The target is an acylphosphatase from an unclassified Nitratiruptor.

Target sequence: MKNCRCRVYGRVQGVWFRKFTQNIANELGVSGWVRNMPDGSVEIEASMPKNVWPKFYEAIKQGPPLARVDRIEVEDIDKSYSGGFEVVR

Starting nanobody (both chains numbered sequentially): QVQLVESGGGLVRTGGSLRLSCAASGSISNIVYMKWYRQAPGLQREWIATILRRGPVLYASSVEGRFTGSRENEETVYLYLNNLEPEDTAVYYCEVTVLPGGRGYWGQGTQVTVSS

Backbone model:
Amino acid sequence: MKNCRCRVYGRVQGVWFRKFTQNIANELGVSGWVRNMPDGSVEIEASMPKNVWPKFYEAIKQGPPLARVDRIEVEDIDKSYSGGFEVVR
Amino acid sequence: QVQLVESGGGLVRTGGSLRLSCAASGSISNIVYMKWYRQAPGLQREWIATILRRGPVLYASSVEGRFTGSRENEETVYLYLNNLEPEDTAVYYCEVTVLPGGRGYWGQGTQVTVSS
């Protein structure tokens, strides 16, 4: 399993990014959450099979049409999620 | 409004191949993704593939390796169905999601029938 925190920087708030992420996560069976952060970034914590990670990452890197993803910071975490994928806050 | 037209379905033998196409028209300036679904008789509609504007095509595990999605342009996508089996018999649907609003639109579907 891949358990990670991603911090996504760029033009990523107000552009449907969280809903895009949730839709992709639901298709791929990714569990966790996504939220807007006060500094304008988006934070994701997610759990998925290791073979799913490249697909999820490439989708998030692209984002929806109005988004511009400049940088993604990825960190392995100990917390594991199951069930669905939520848009929070 | 957005209109979708699927085509390319038909009758093929086990092991055969088809190319499905989906063309979107109308108010489609900001397409988020175009998706393929299928529905076999008596079953719920099943997600098959998501075709992003750029980057990889995402596939359901049931078809990965046999089906290939591609994008011709912003409004038109294909689904190549290879090594077809009778279990692939279904109506294949295209869906498009557009911004603003995130509204989804569906085509009428195209029938694929795989004979043994």

Nobody measured binding here; every structure and outcome came from a prediction model.

## Candidate 1

The first swaps were Asn30Gly in CDR1 and Arg54Gly in CDR2. Asn30 grazed the target's Pro65 and Leu66, while the backbone of Arg54 hydrogen-bonded to target Gln62. Against the starting design, the pair was predicted to make a poorer binder.

Gly54 kept its backbone bond and the binder's Leu58 reached target Lys55, but neighboring Arg53 lost its own bond to Gln62. Two flexible glycines may have loosened the loops.

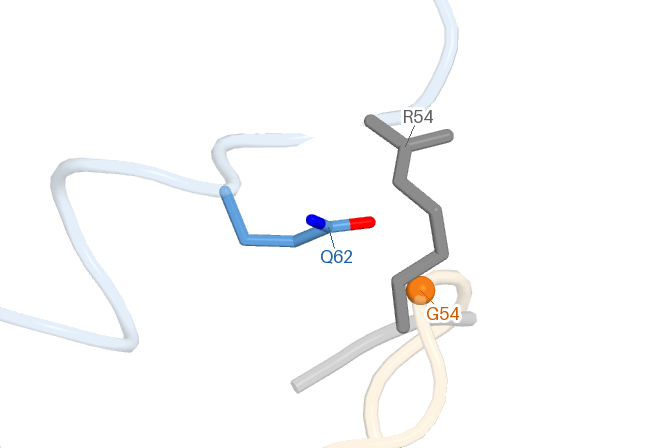
Arg54Gly near Gln62, with the old side chain in gray, the new one in orange and target residues in blue. The close-ups each come from a single predicted structure, whose polar contacts are dashed; the discussion ignores those that don't recur across predictions.

## Candidate 2

Next came Tyr33Trp and Arg53Tyr. Tyr33 lay against Phe20, Asn23 and Ile24 of a target helix and hydrogen-bonded to Asn23. Arg53 touched target Pro65 and made a backbone bond to Gln62. With these swaps, the model suggested, the binder may well grip more avidly than the starting design.

Trp33 gave up the hydrogen bond but added target Trp16, and Tyr53 rested against Gln62, Pro64 and Pro65. Elsewhere, the binder's Asn30 settled against target Leu66, and its Trp47 bonded to target Glu27. Broad rings probably suited this aromatic, proline-rich surface, though neither swap was tested alone. Both were carried forward.

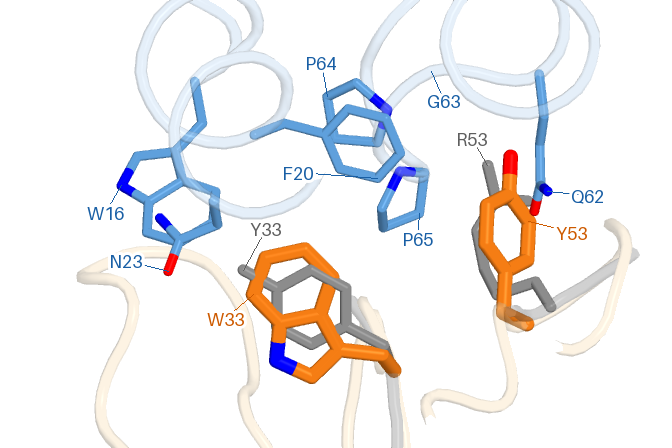
Tyr33Trp and Arg53Tyr with target Trp16, Phe20, Asn23 and the stretch from Gln62 to Pro65.

## Candidate 3

Arg54Leu and Pro56Asp both fell in CDR2. Arg54 leaned on target Gln62 and bonded to it through the backbone; Pro56 only skimmed target Glu58 and Gln62. The modelled complex held about as tightly as that of the best design so far, which stayed in place.

Leu54 preserved both interactions, and Asp56 remained peripheral. A backbone bond needs no particular side chain, which may explain why arginine was dispensable here.

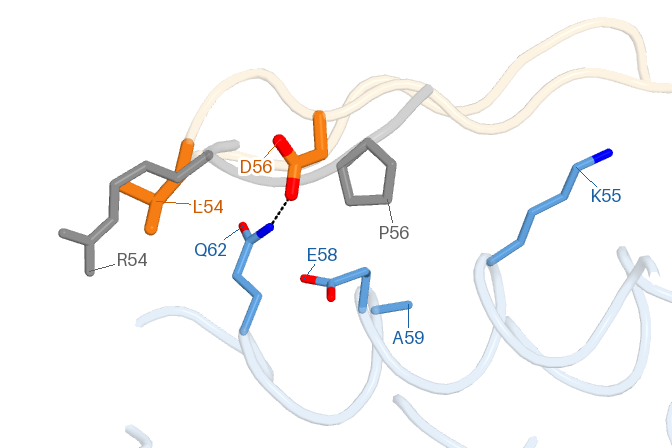
Arg54Leu and Pro56Asp near target Lys55, Glu58, Ala59 and Gln62.

## Candidate 4

This candidate combined Tyr53Trp with Leu58Val. Tyr53 covered target Gln62, Pro64 and Pro65, and Leu58 met target Ile24 and Leu28. The variant was predicted to bind worse than the best design so far.

Trp53 kept the prolines and bonded to the backbone of target Gly63, but left Gln62. The shorter Val58 reached only Leu28. The new bond may not have repaid the lost packing.

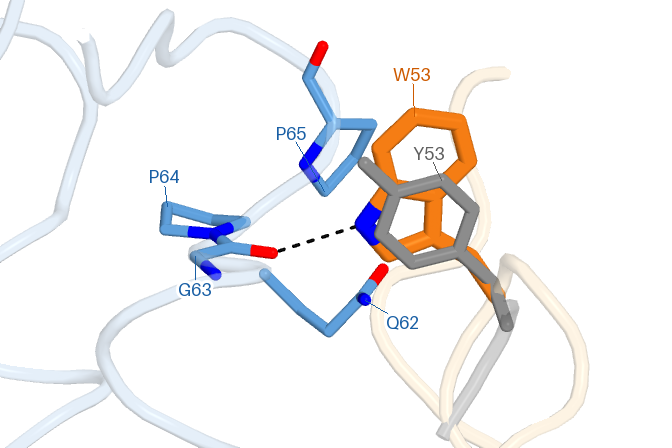
Tyr53Trp beside target Gln62, Gly63, Pro64 and Pro65.

## Candidate 5

Arg54Ser came with Leu99Met in CDR3. Arg54 engaged target Gln62, and Leu99 sat against target Trp16 and Pro65. Going by the prediction, the pair weakened binding relative to the best design so far.

Ser54 still bonded to Gln62, but Met99 retained only Trp16. The binder also lost contacts with target Leu66 and Leu28. Branched leucine perhaps filled its spot better than flexible methionine.

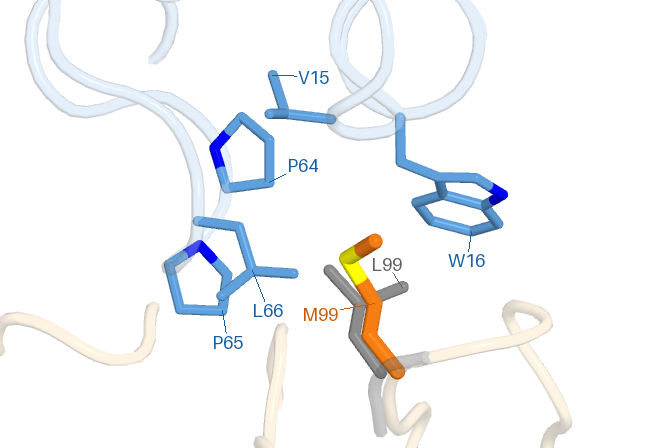
Leu99Met with target Val15, Trp16, Pro64, Pro65 and Leu66.

## Candidate 6

Here the swaps were Leu52Trp and Leu99Ile. Leu52 touched Phe20 and Ala59 on two target helices, while Leu99 touched target Trp16 and Pro65. Against the best design so far, the predicted result was a far poorer binder.

Trp52 traded Phe20 for Ile24, and Ile99 traded Pro65 for Leu66. Hydrogen bonds from the binder's Trp47 to target Glu27 and from its Arg54 to target Gln62 vanished. The indole may have been too bulky to sit between the helices.

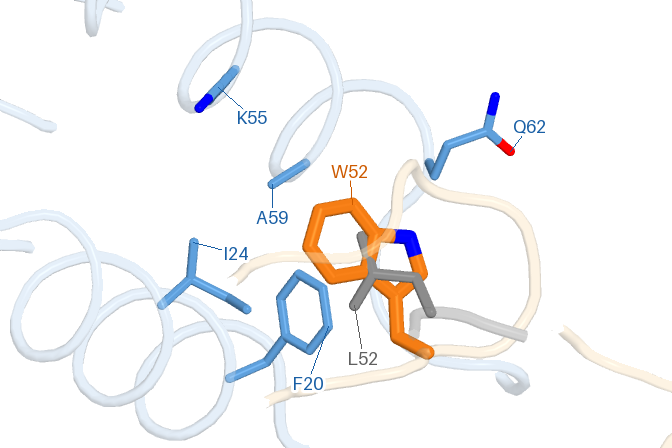
Leu52Trp among target Phe20, Ile24, Lys55, Ala59 and Gln62.

## Candidate 7

Tyr53Phe and Thr97Ser each trimmed a small group. Tyr53 lay along target Gln62, Pro64 and Pro65, and Thr97 touched target Trp16. So trimmed, the binder was expected to hold on less avidly than the best design so far.

Phe53 merely brushed Gln62, and Ser97 made no lasting contact. Threonine's methyl probably supplied the packing against Trp16; the contacts did not reveal why tyrosine's hydroxyl should matter.

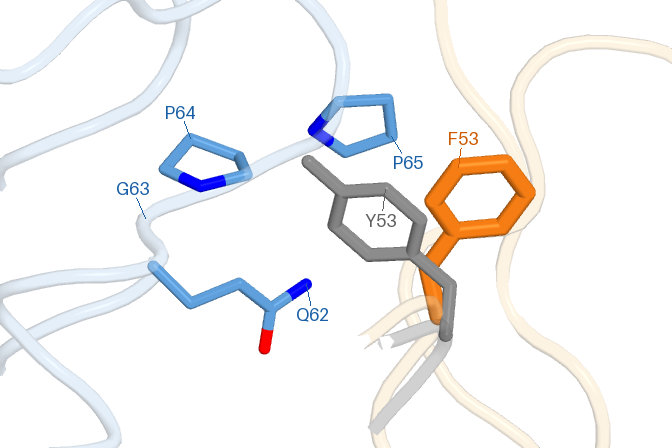
Tyr53Phe near target Gln62, Gly63, Pro64 and Pro65.

## Candidate 8

Val32Tyr was paired with Arg54Phe. Val32 nestled among target Trp16, Phe20 and Pro65, and Arg54 engaged target Gln62. The computed complex was far less tight than that of the best design so far.

The model could not place this binder reliably, so its contacts were uninformative. A plausible guess is that tyrosine overfilled the space that valine occupied.

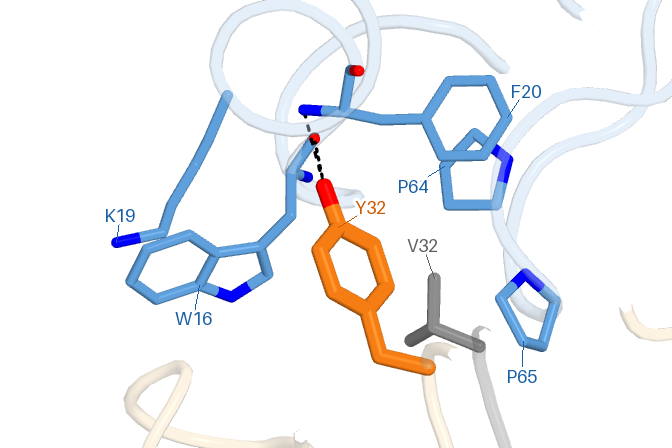
Val32Tyr with target Trp16, Lys19, Phe20, Pro64 and Pro65.

## Candidate 9

The next swaps were Asn30Met and Pro56Val. Asn30 rested on target Leu66, and Pro56 skimmed target Glu58 and Gln62. This variant probably bound better than the best design so far, according to the model.

Met30 covered both Pro65 and Leu66, and Val56 made firm contact with Glu58 and Gln62. The binder's Leu58 let go of target Leu28, and its Leu99 of target Pro65. Extra nonpolar contact at the rim apparently outweighed those losses. Both swaps were carried forward.

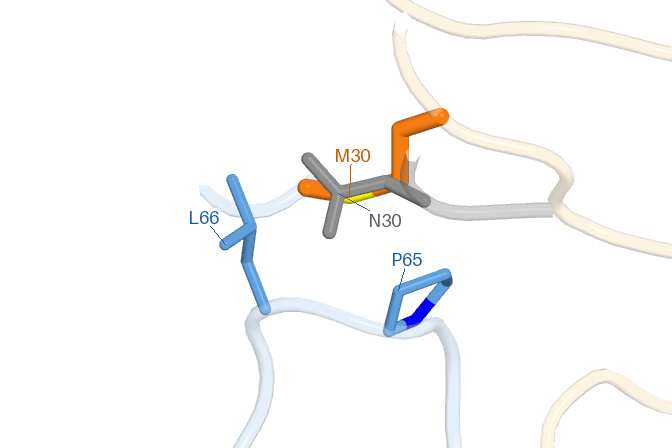
Asn30Met beside target Pro65 and Leu66.

## Candidate 10

Val56Thr came with Gly102Tyr in CDR3. Val56 leaned on target Glu58 and Gln62, while Gly102 hardly reached target Trp16. The prediction was that binding weakened relative to the new best design.

Thr56 exchanged its packing for a hydrogen bond to Gln62. Tyr102 touched target Trp16 and Lys19 and bonded to the backbone of Phe20. However, the binder's Val32 and Trp33 both lost Trp16, and its Lys35 lost a bond to target Asn23. The added ring may have displaced more useful contacts.

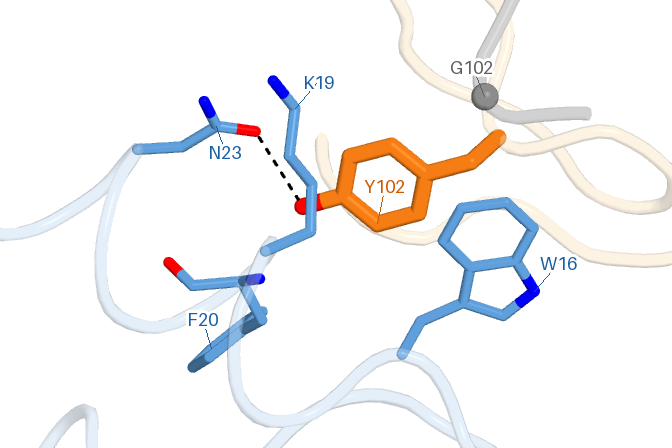
Gly102Tyr with target Trp16, Lys19, Phe20 and Asn23.

## Candidate 11

Tyr53Trp returned, now with Leu99Phe. At this stage Tyr53 touched target Pro65, and Leu99 touched target Trp16. The pair was predicted to leave a much poorer binder than the best design so far.

Trp53 stayed on Pro65, while Phe99 kept Trp16 and added Pro64, Pro65 and Leu66. Those richer contacts did not explain the drop.

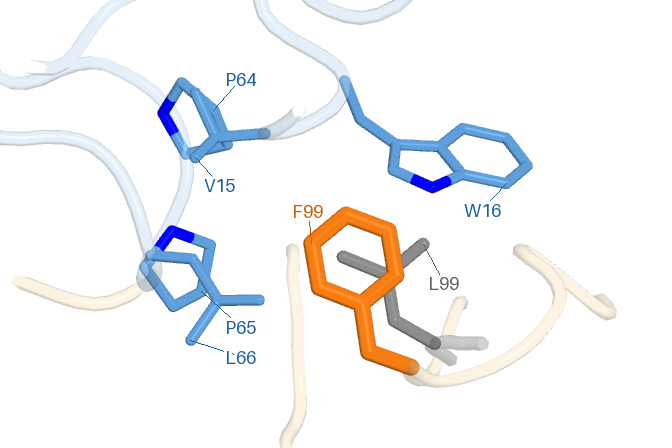
Leu99Phe with target Val15, Trp16, Pro64, Pro65 and Leu66.

## Candidate 12

Thr50Val and Tyr59Phe each removed a hydroxyl. Thr50 hydrogen-bonded to target Glu27, and Tyr59 grazed target Lys55. In the model, the binder held on about as avidly as the best design so far, so neither swap was kept.

Val50 and the binder's Trp47 no longer bonded to Glu27, but its Tyr37 stepped in, and the backbone of Phe59 bonded to Lys55. The rearranged polar contacts seemingly balanced out.

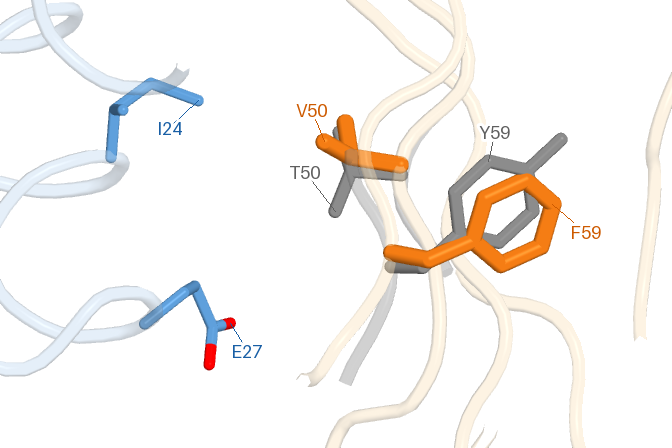
Thr50Val and Tyr59Phe, with target Ile24 and Glu27.

## Candidate 13

Trp33Tyr restored the original residue, alongside Gly55Phe. Trp33 spanned target Trp16, Phe20, Asn23 and Ile24; the binder's Gly55 just brushed target Gln62. The predicted complex was much looser than that of the best design so far.

Tyr33 regained its bond to Asn23 but missed Trp16 and Ile24, and the binder's Trp47 lost its bond to target Glu27. Phe55 gained nothing. Reduced coverage, a strained CDR2 turn or both could have been responsible.

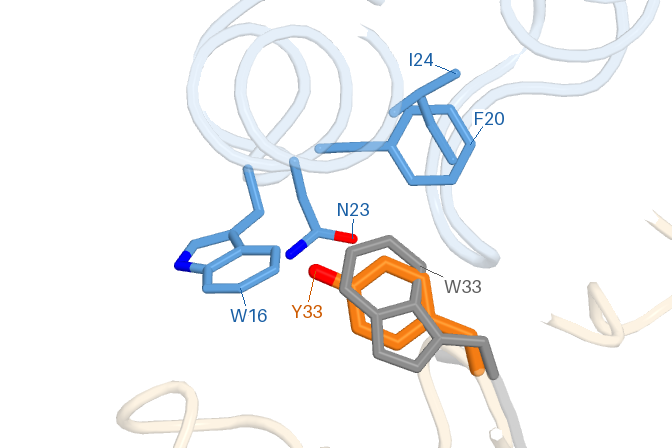
Trp33Tyr against target Trp16, Phe20, Asn23 and Ile24.

## Candidate 14

This candidate carried Leu52Arg and Gly55Ala. Leu52 sat against target Phe20 and Ala59, with Gly55 at the fringe of target Gln62. The variant was predicted to bind far worse than the best design so far.

Arg52 kept the same neighbors, but brought a charge into a nonpolar spot, which is usually costly. Ala55 drifted from the target and the binder's Val56 lost Glu58 and Gln62, suggesting a shifted loop.

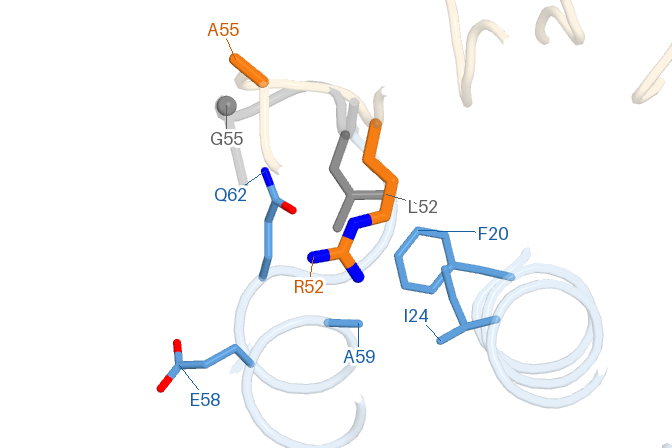
Leu52Arg and Gly55Ala with target Phe20, Ile24, Glu58, Ala59 and Gln62.

## Candidate 15

Ile31Gln and Val32Leu changed adjacent CDR1 residues. Ile31 skimmed target Pro65, whereas Val32 met Trp16, Phe20 and Pro65. My reading of the prediction is that binding weakened compared with the best design so far.

Gln31 stayed marginal, Leu32 touched only target Pro64, and the binder's Trp33 lost Trp16 and Ile24. As with tyrosine earlier, a larger residue at 32 seemed not to fit.

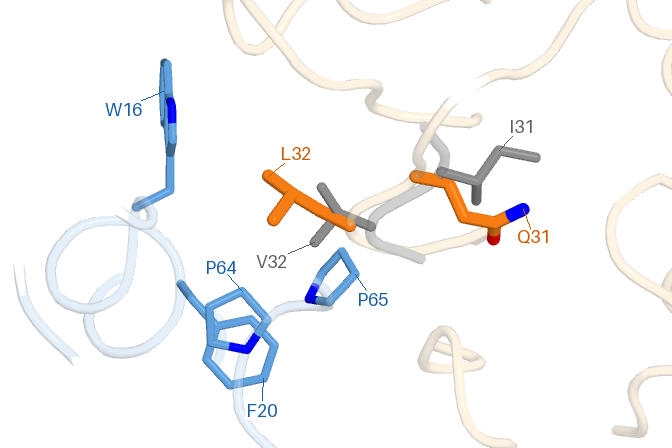
Val32Leu and Ile31Gln with target Trp16, Phe20, Pro64 and Pro65.

## Candidate 16

Gly55Leu and Val56Ile enlarged two CDR2 residues. Gly55 brushed target Gln62, and Val56 rested against target Glu58 and Gln62. Against the best design so far, the pair gave a far poorer predicted binder.

Leu55 added no real contact, and Ile56 had no stable partner. Glycine allows backbone angles that other residues resist, so replacing it may have bent the turn away.

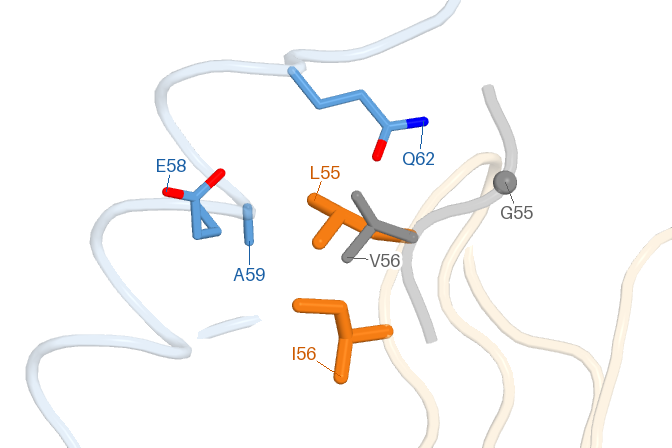
Val56Ile and Gly55Leu near target Glu58, Ala59 and Gln62.

## Candidate 17

Ile31Leu was combined with Gly55Ala. The old residues made only glancing contact, with target Pro65 and Gln62 respectively. With these swaps, the binder was expected to bind less avidly than the best design so far.

The contacts hardly changed and offered no explanation. An effect on the binder's own loop shape would fit the other results at position 55.

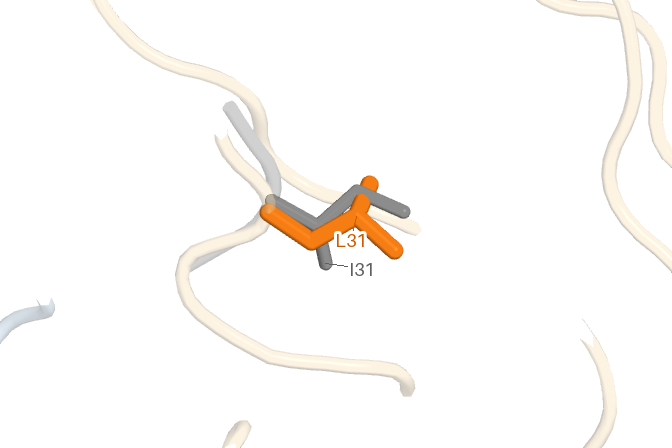
Ile31Leu, with no target residue close enough to be drawn.

## Candidate 18

Thr50Arg was paired with Gly55Leu. Thr50 hydrogen-bonded to target Glu27, and Gly55 grazed target Gln62. The computed complex was far weaker than that of the best design so far.

No trustworthy binding arrangement emerged. Arginine could in principle pair with Glu27, but it may have crowded the site, and the glycine swap could also have been to blame.

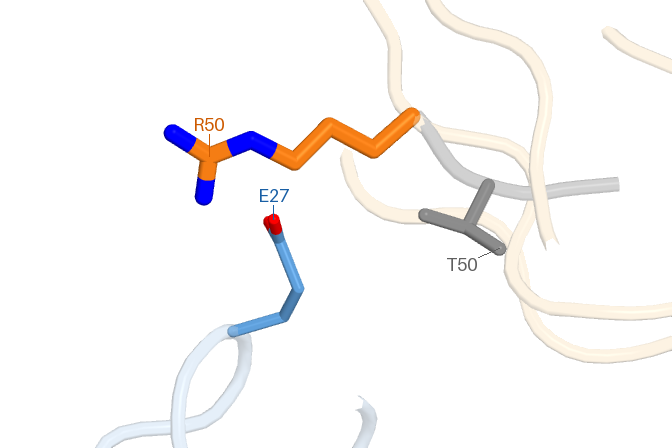
Thr50Arg near target Glu27.

## The best design and what the target wants

Candidate 9 was the best overall, carrying Asn30Met, Tyr33Trp, Arg53Tyr and Pro56Val. It was predicted to bind far better than the starting nanobody, with a confidently modelled interface.

Final sequence: QVQLVESGGGLVRTGGSLRLSCAASGSISMIVWMKWYRQAPGLQREWIATILYRGVVLYASSVEGRFTGSRENEETVYLYLNNLEPEDTAVYYCEVTVLPGGRGYWGQGTQVTVSS

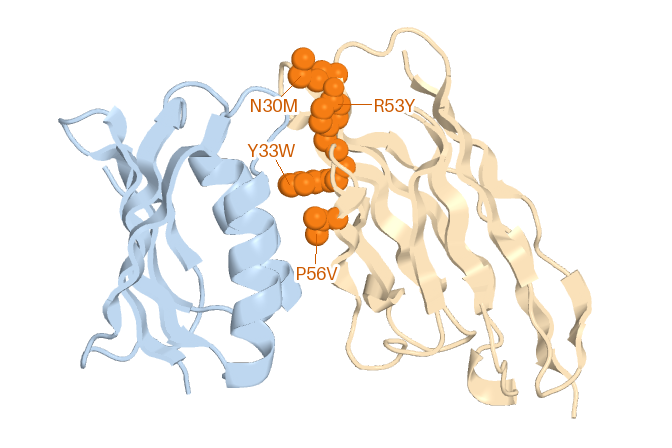
The whole final complex, with the target in pale blue, the binder in pale orange and the changed side chains as orange spheres.

Since swaps came in pairs, single-position preferences are inferences. The predictions favored close nonpolar cover of the target's Trp16, Phe20, Ile24, Pro65 and Leu66. On the binder, that meant a compact Val32, a broad Trp33 and a medium-sized, uncharged Leu52, supported by Tyr53, Leu58, Thr97 and Leu99. At the rim, they favored the nonpolar pair Met30 and Val56.

Polar contacts completed the interface. Target Glu27 took a salt bridge from the binder's Lys35 and hydrogen bonds from Trp47 and Thr50, although another donor seemed able to stand in for those bonds. The binder's Glu64 paired with target Lys55, and its Arg54 bonded to the target backbone around Gln62.

The predictions argued against enlarging binder position 32, putting bulk or charge at 52, and replacing Gly55, since every candidate that did so fared worse. They also warned against chasing extra contacts with large CDR3 rings: a close fit around target Trp16 appeared to matter more.